Client: Which surface of the target does my binder cover?

Consultant: A helix and the neighbouring strands and loops of an ArsR family transcriptional regulator from Candidatus Bathyarchaeota. Every structure and outcome here is predicted by computer, with nothing measured in a lab.

Client: The target is: MVRISKNQKKILEILNIKPDMTTKEIAEMVFGKLIEYKTKEYSSIHRSLISLERQGLLKRVQVKLIWQLKKTVRTN

My starting 92-residue minibinder is: SERDRELARDAEDAIDYARFLINIILASRGRLSSDVKHEARFVADELEEAIRRLRASGRYPRLVRRGERMIREYARVARANGVAVRFELLNQ

Predicted starting complex, target first:
Amino acid sequence: MVRISKNQKKILEILNIKPDMTTKEIAEMVFGKLIEYKTKEYSSIHRSLISLERQGLLKRVQVKLIWQLKKTVRTN
Amino acid sequence: SERDRELARDAEDAIDYARFLINIILASRGRLSSDVKHEARFVADELEEAIRRLRASGRYPRLVRRGERMIREYARVARANGVAVRFELLNQ
């Protein structure tokens, strides 16, 4: 079983619906409010994205500030 | 220790992400959006903090030096492209 936190599950669900999102957009959708860059919420989402990428579930889009599900990830 | 390995992983992640931001800045050819500028400042803070913590551990001097080289490169690229980043390491 892959260890996925509650926020990480939300991130994957969000990216399944709308690919090609920035960290800021993802953070705001997860928390349902405006999220500033210098907040614990922003840092938490950033670290969650790095962790998901390490697990092979996301990738950075080179030369853009966006994230995608890797094509091998299934969400259903 | 597990804590020390986590510090090293965090530093490697921060260095890798700083490289990613450098690539974005260079690909923008001097036309950086506000979102990129804000993200770049966030990333500078994350990088310096990760390296500061690793240095305090005393366990990974080669990785610390790699992080310090990345800080210098990052600052040079960001400043050349109009992003005001601040690193305590570079101030004295």

Would I regret ordering arginine 9 to glutamate, phenylalanine 20 to leucine and proline 61 to arginine together?

Consultant: Binder Arg9 touches target Arg54, Phe20 lies against target Arg60 and Gln62, and Pro61 has no steady contact. Probably; predicted binding gets far worse. No reliable complex emerges, and no single mutation can be blamed.

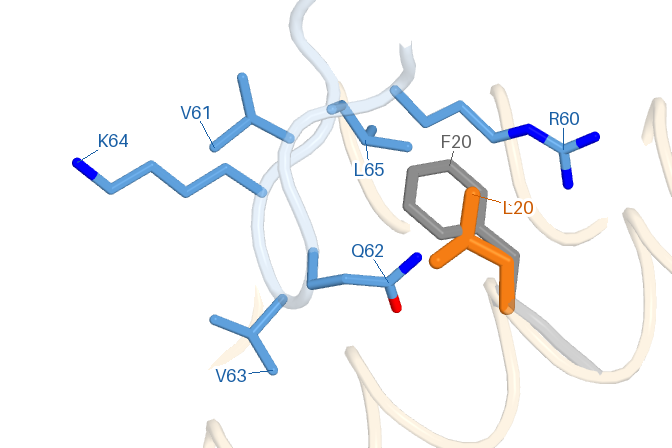
Phenylalanine 20 to leucine, overlaid on the earlier pose near target Arg60 and Gln62, with the old side chain gray, the new orange and the target blue. In every panel, a dashed line is a polar contact in that particular model; the discussion ignores those that don't recur across predictions.

Client: Does arginine 9 to glutamine make a better or worse binder?

Consultant: Arg9 rests against target Arg54, positive beside positive. Neither; predicted binding stays comparable. Gln9 keeps the contact, and binder Asp35 gains a hydrogen bond to target Tyr37. The repulsion apparently costs little.

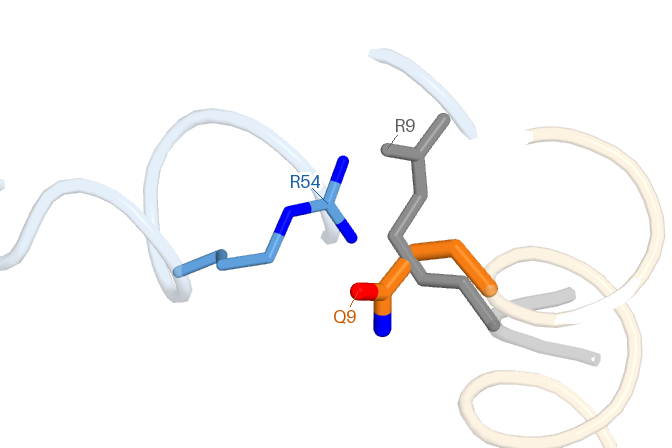
Arginine 9 to glutamine, beside target Arg54.

Client: Predict the consequence of phenylalanine 42 to valine, aspartate 45 to glutamate and glutamate 46 to arginine.

Consultant: Phe42 covers target Tyr42, Ser43 and His46, Asp45 grazes target Lys38, and Glu46 salt-bridges target Arg47. Probably far weaker engagement. The binder's placement becomes uncertain, perhaps through lost packing and a repelling charge.

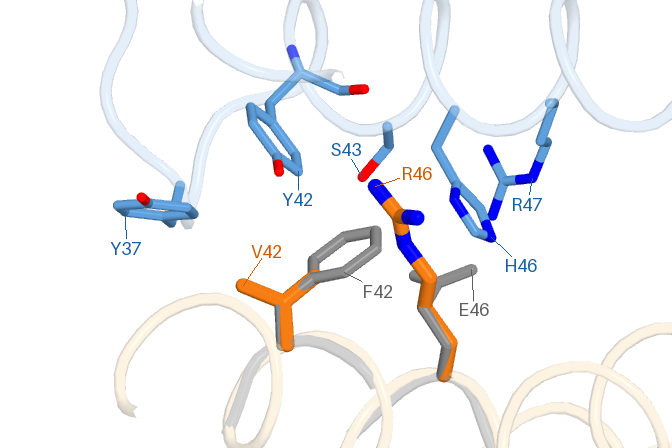
Phenylalanine 42 to valine and glutamate 46 to arginine, overlaid near target Tyr42 and Arg47.

Client: Is phenylalanine 20 to histidine an upgrade?

Consultant: Phe20, in the first helix, contacts target Arg60 and Gln62. Yes, a large predicted upgrade, making this the best design so far. His20 keeps both contacts and hydrogen-bonds to the backbone of target Lys64, while binder Glu46 gains a hydrogen bond to target Ser43. A polar ring likely suits this loop by both packing and bonding.

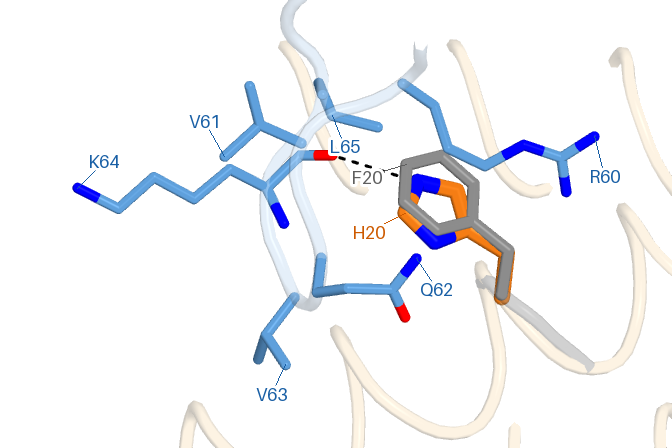
Phenylalanine 20 to histidine, near target Arg60, Gln62 and Lys64.

Client: True or false: adding aspartate 16 to histidine would outperform that design.

Consultant: Asp16 salt-bridges target Arg60. False; it is predicted to underperform badly, with no dependable pose. Histidine may be too bulky here.

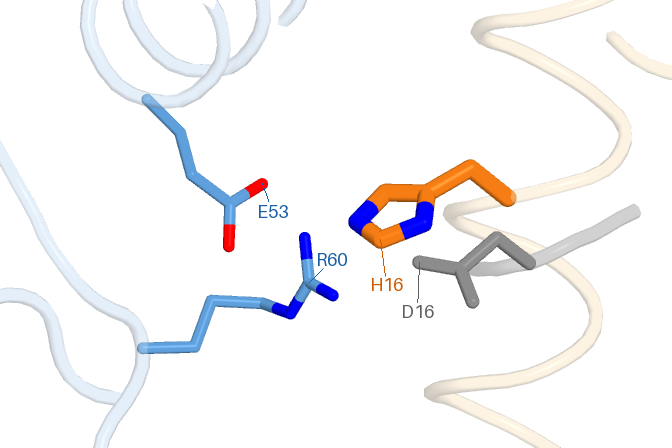
Aspartate 16 to histidine, near target Glu53 and Arg60.

Client: What would you expect tyrosine 17 to threonine to do to binding?

Consultant: Tyr17 nestles among target His46, Ile50, Arg60 and Trp67. Probably weaken it greatly. No convincing complex forms; threonine presumably cannot span the gap between the target's helix and strands.

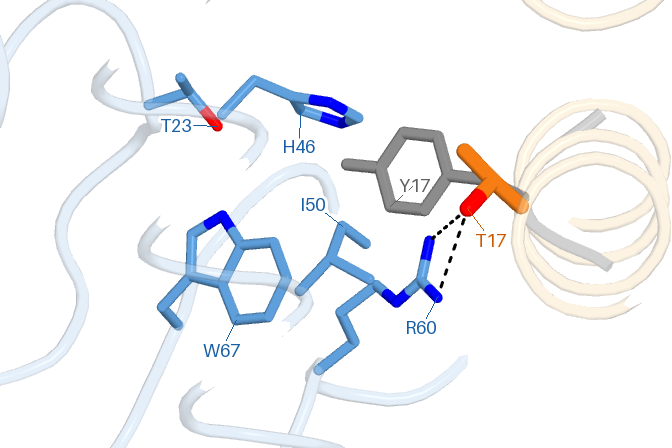
Tyrosine 17 to threonine, among target His46, Ile50, Arg60 and Trp67.

Client: Would I regret aspartate 13 to glutamate, tyrosine 17 to glycine and aspartate 45 to alanine?

Consultant: Asp13 touches target Ile50 and salt-bridges target Arg54, Tyr17 fills that gap, and Asp45 brushes target Lys38. Probably; predicted binding falls sharply. The pose is unresolved, plausibly from losing the ring, though the other mutations may contribute.

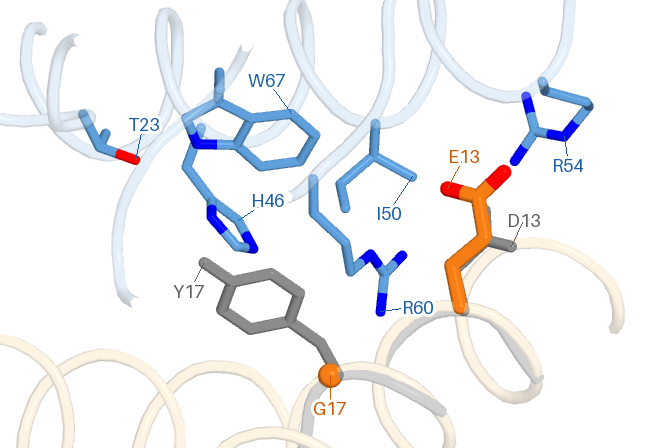
Tyrosine 17 to glycine and aspartate 13 to glutamate, overlaid near target Ile50, Arg54 and Trp67.

Client: Is the binder better or worse with valine 36 to methionine?

Consultant: Val36, in the second helix, meets target Leu65. Much worse, by prediction. Met36 still touches that leucine, but binder His20 loses its bond to the target Lys64 backbone. The longer side chain may nudge the loop.

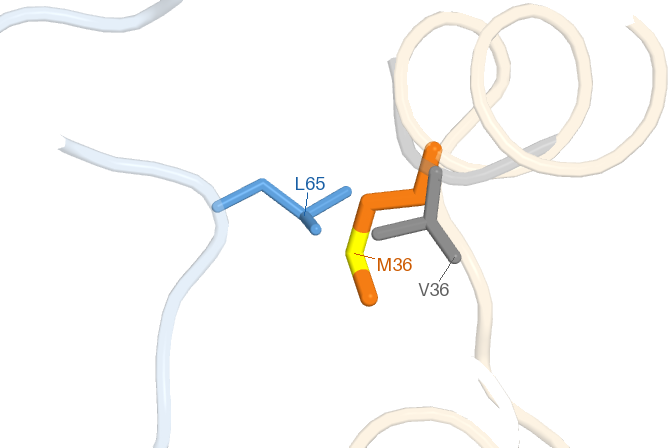
Valine 36 to methionine, beside target Leu65.

Client: Predict the effect of aspartate 13 to asparagine, valine 36 to phenylalanine and arginine 53 to tyrosine.

Consultant: Asp13 contacts target Ile50 and Arg54, Val36 touches target Leu65, and Arg53 sits near the like-charged target Arg47. Probably much weaker engagement. No trustworthy pose remains; a lost salt bridge and crowding are both candidates.

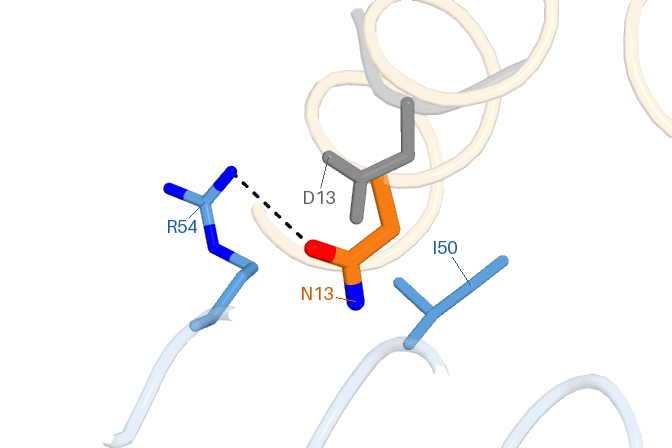
Aspartate 13 to asparagine, near target Ile50 and Arg54.

Client: Is combining aspartate 13 to leucine, valine 36 to isoleucine and glutamate 46 to phenylalanine an upgrade?

Consultant: The two acids pair with target Arg54 and Arg47 respectively, and Val36 meets target Leu65. No, a steep predicted downgrade. Docking becomes unreliable, possibly because both salt bridges go.

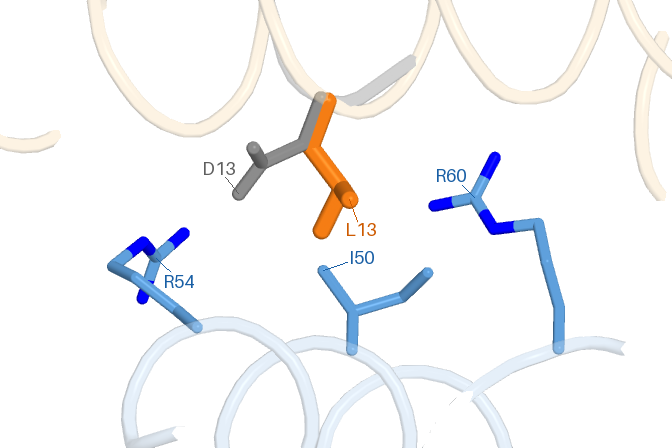
Aspartate 13 to leucine, overlaid near target Ile50 and Arg54.

Client: True or false: tyrosine 17 to phenylalanine, histidine 20 to alanine and glutamate 39 to tryptophan would beat the best design so far.

Consultant: Tyr17 spans the target's helix and strands, His20 holds its loop, and Glu39 hydrogen-bonds to target Tyr42 and touches target Leu65. False; modelled binding falls far short, without a clear pose. Each mutation removes a polar group, but their effects cannot be separated.

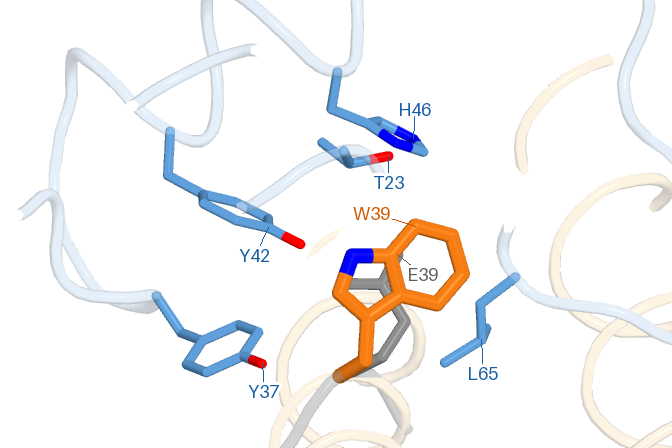
Glutamate 39 to tryptophan, overlaid near target Tyr42 and Leu65.

Client: What should phenylalanine 42 to tryptophan do to binding strength?

Consultant: Phe42 lies on target Tyr42, Ser43 and His46. Probably weaken it severely. Trp42 keeps those contacts and hydrogen-bonds to target Ser43, while binder Asp35 and Glu39 gain bonds to target Tyr37 and His46. However, binder Tyr17 leaves target Ile50, and binder Glu46 loses its bond to target Ser43. The bigger ring may shift the interface at a cost the new bonds cannot repay.

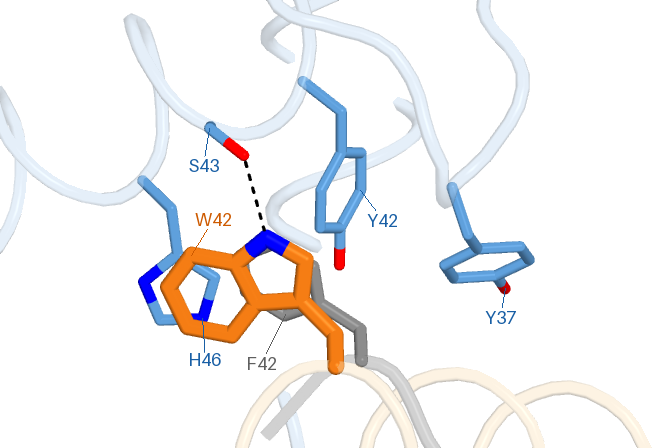
Phenylalanine 42 to tryptophan, against target Tyr42, Ser43 and His46.

Client: Would I regret tyrosine 17 to isoleucine, aspartate 35 to methionine and glutamate 46 to aspartate?

Consultant: Tyr17 occupies the patch by target Trp67, Asp35 skims target Tyr37 and Leu65, and Glu46 bonds to target Ser43 and Arg47. Probably; expected binding is far poorer. No firm pose appears, perhaps reflecting the missing ring and shorter acid.

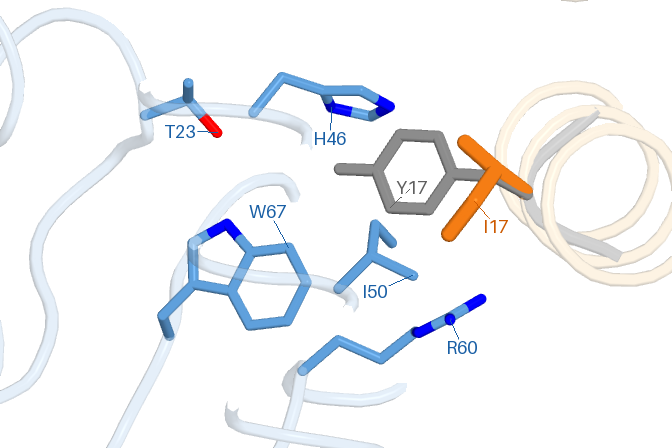
Tyrosine 17 to isoleucine, overlaid near target His46, Ile50 and Trp67.

Client: Does leucine 21 to serine give a better or worse binder?

Consultant: Leu21 presses against target Leu65. A far worse one, as modelled. It finds no settled position, likely because small, polar serine cannot supply that hydrophobic contact.

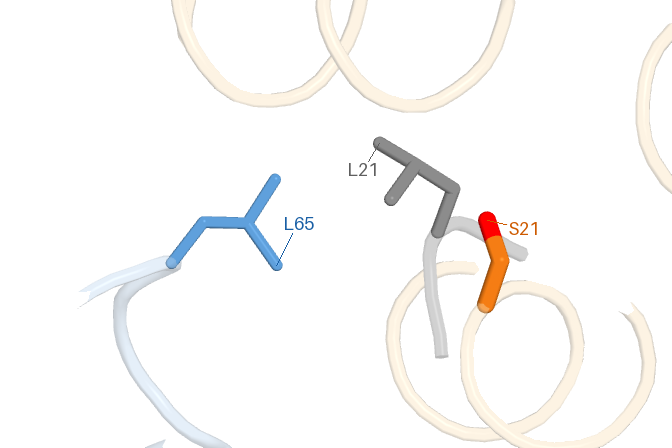
Leucine 21 to serine, beside target Leu65.

Client: Predict the consequence of arginine 9 to glutamine, aspartate 16 to serine and serine 28 to glutamine.

Consultant: Arg9 touches target Arg54, Asp16 pairs with target Arg60, and Ser28 has no lasting contact. Probably stronger engagement, so all three join His20 in the best design so far. Gln9 keeps its contact, Gln28 makes no steady one, and Ser16 hydrogen-bonds to target Arg60 through both side chain and backbone. Those bonds may replace the salt bridge well, but the credit belongs to the set.

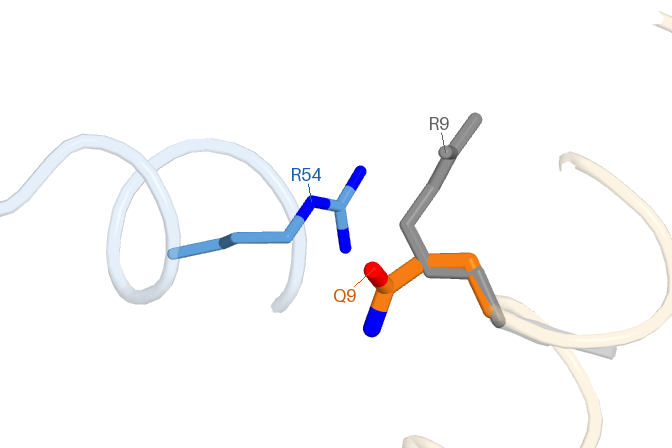
Arginine 9 to glutamine, next to target Arg54.

Client: Is leucine 21 to tyrosine an upgrade on that?

Consultant: Leu21 still contacts target Leu65. No, a major predicted downgrade. No credible complex results, suggesting that tyrosine is too large here.

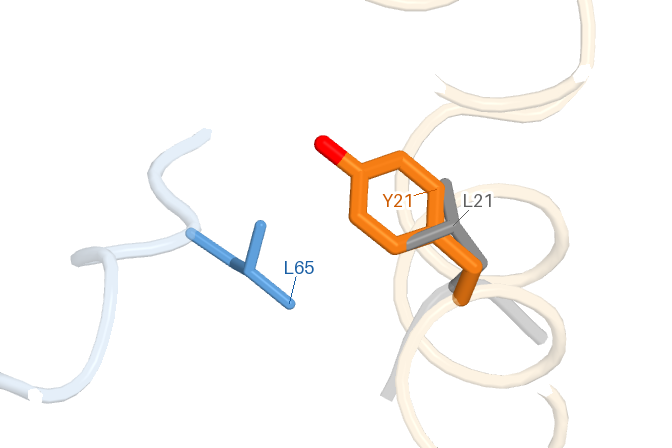
Leucine 21 to tyrosine, beside target Leu65.

Client: What do you expect from serine 16 to tryptophan, leucine 21 to valine and valine 36 to alanine?

Consultant: Ser16 bonds to target Arg60, and the other two touch target Leu65. Probably far weaker binding. The pose is uncertain; tryptophan may crowd the arginine while the smaller residues uncover the leucine.

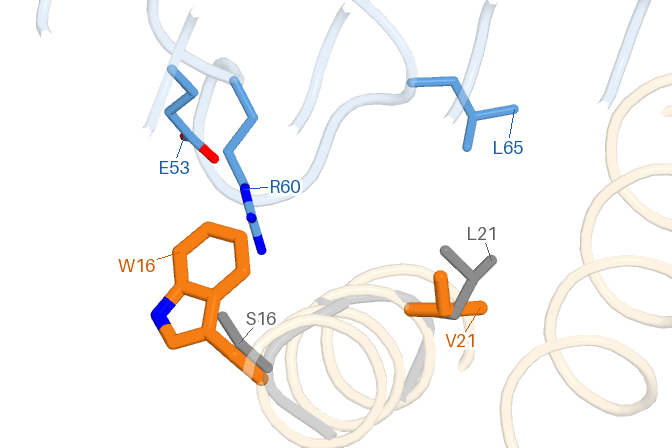
Serine 16 to tryptophan and leucine 21 to valine, overlaid near target Arg60 and Leu65.

Client: Which design is best overall?

Consultant: The one carrying Gln9, Ser16, His20 and Gln28, with a confidently modelled interface and far better predicted binding than the start: SERDRELAQDAEDAISYARHLINIILAQRGRLSSDVKHEARFVADELEEAIRRLRASGRYPRLVRRGERMIREYARVARANGVAVRFELLNQ

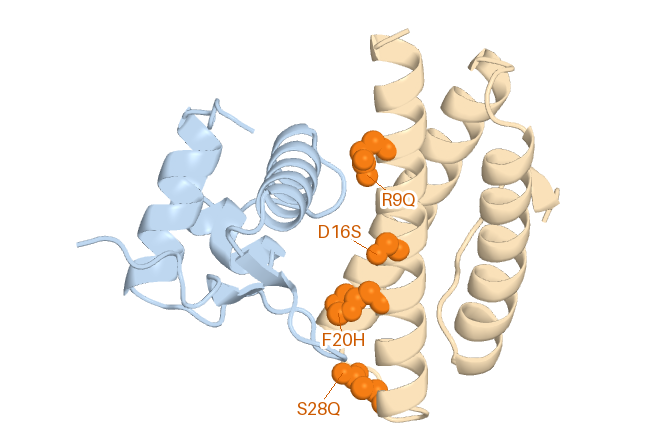
The final complex, with the target pale blue, the binder pale orange and the mutated side chains as orange spheres.

Client: What does this target want from a binder?

Consultant: On the binder's first helix, the predictions favor tyrosine at 17 between the target's helix and strands, histidine at 20 to bond with the loop backbone, and a small polar residue at 16 facing target Arg60. Binder Leu21 and Val36 suit target Leu65, and binder Phe42 suits the target's helix. The predictions also favor keeping binder Asp13 and Glu46 opposite the target's arginines, and Glu39 by target Tyr42, although these are only changed in combinations.

They argue against shrinking position 17, adding bulk at 16, 36 or 42, and putting serine or tyrosine at 21. Extra hydrogen bonds seem to help only when the existing packing survives.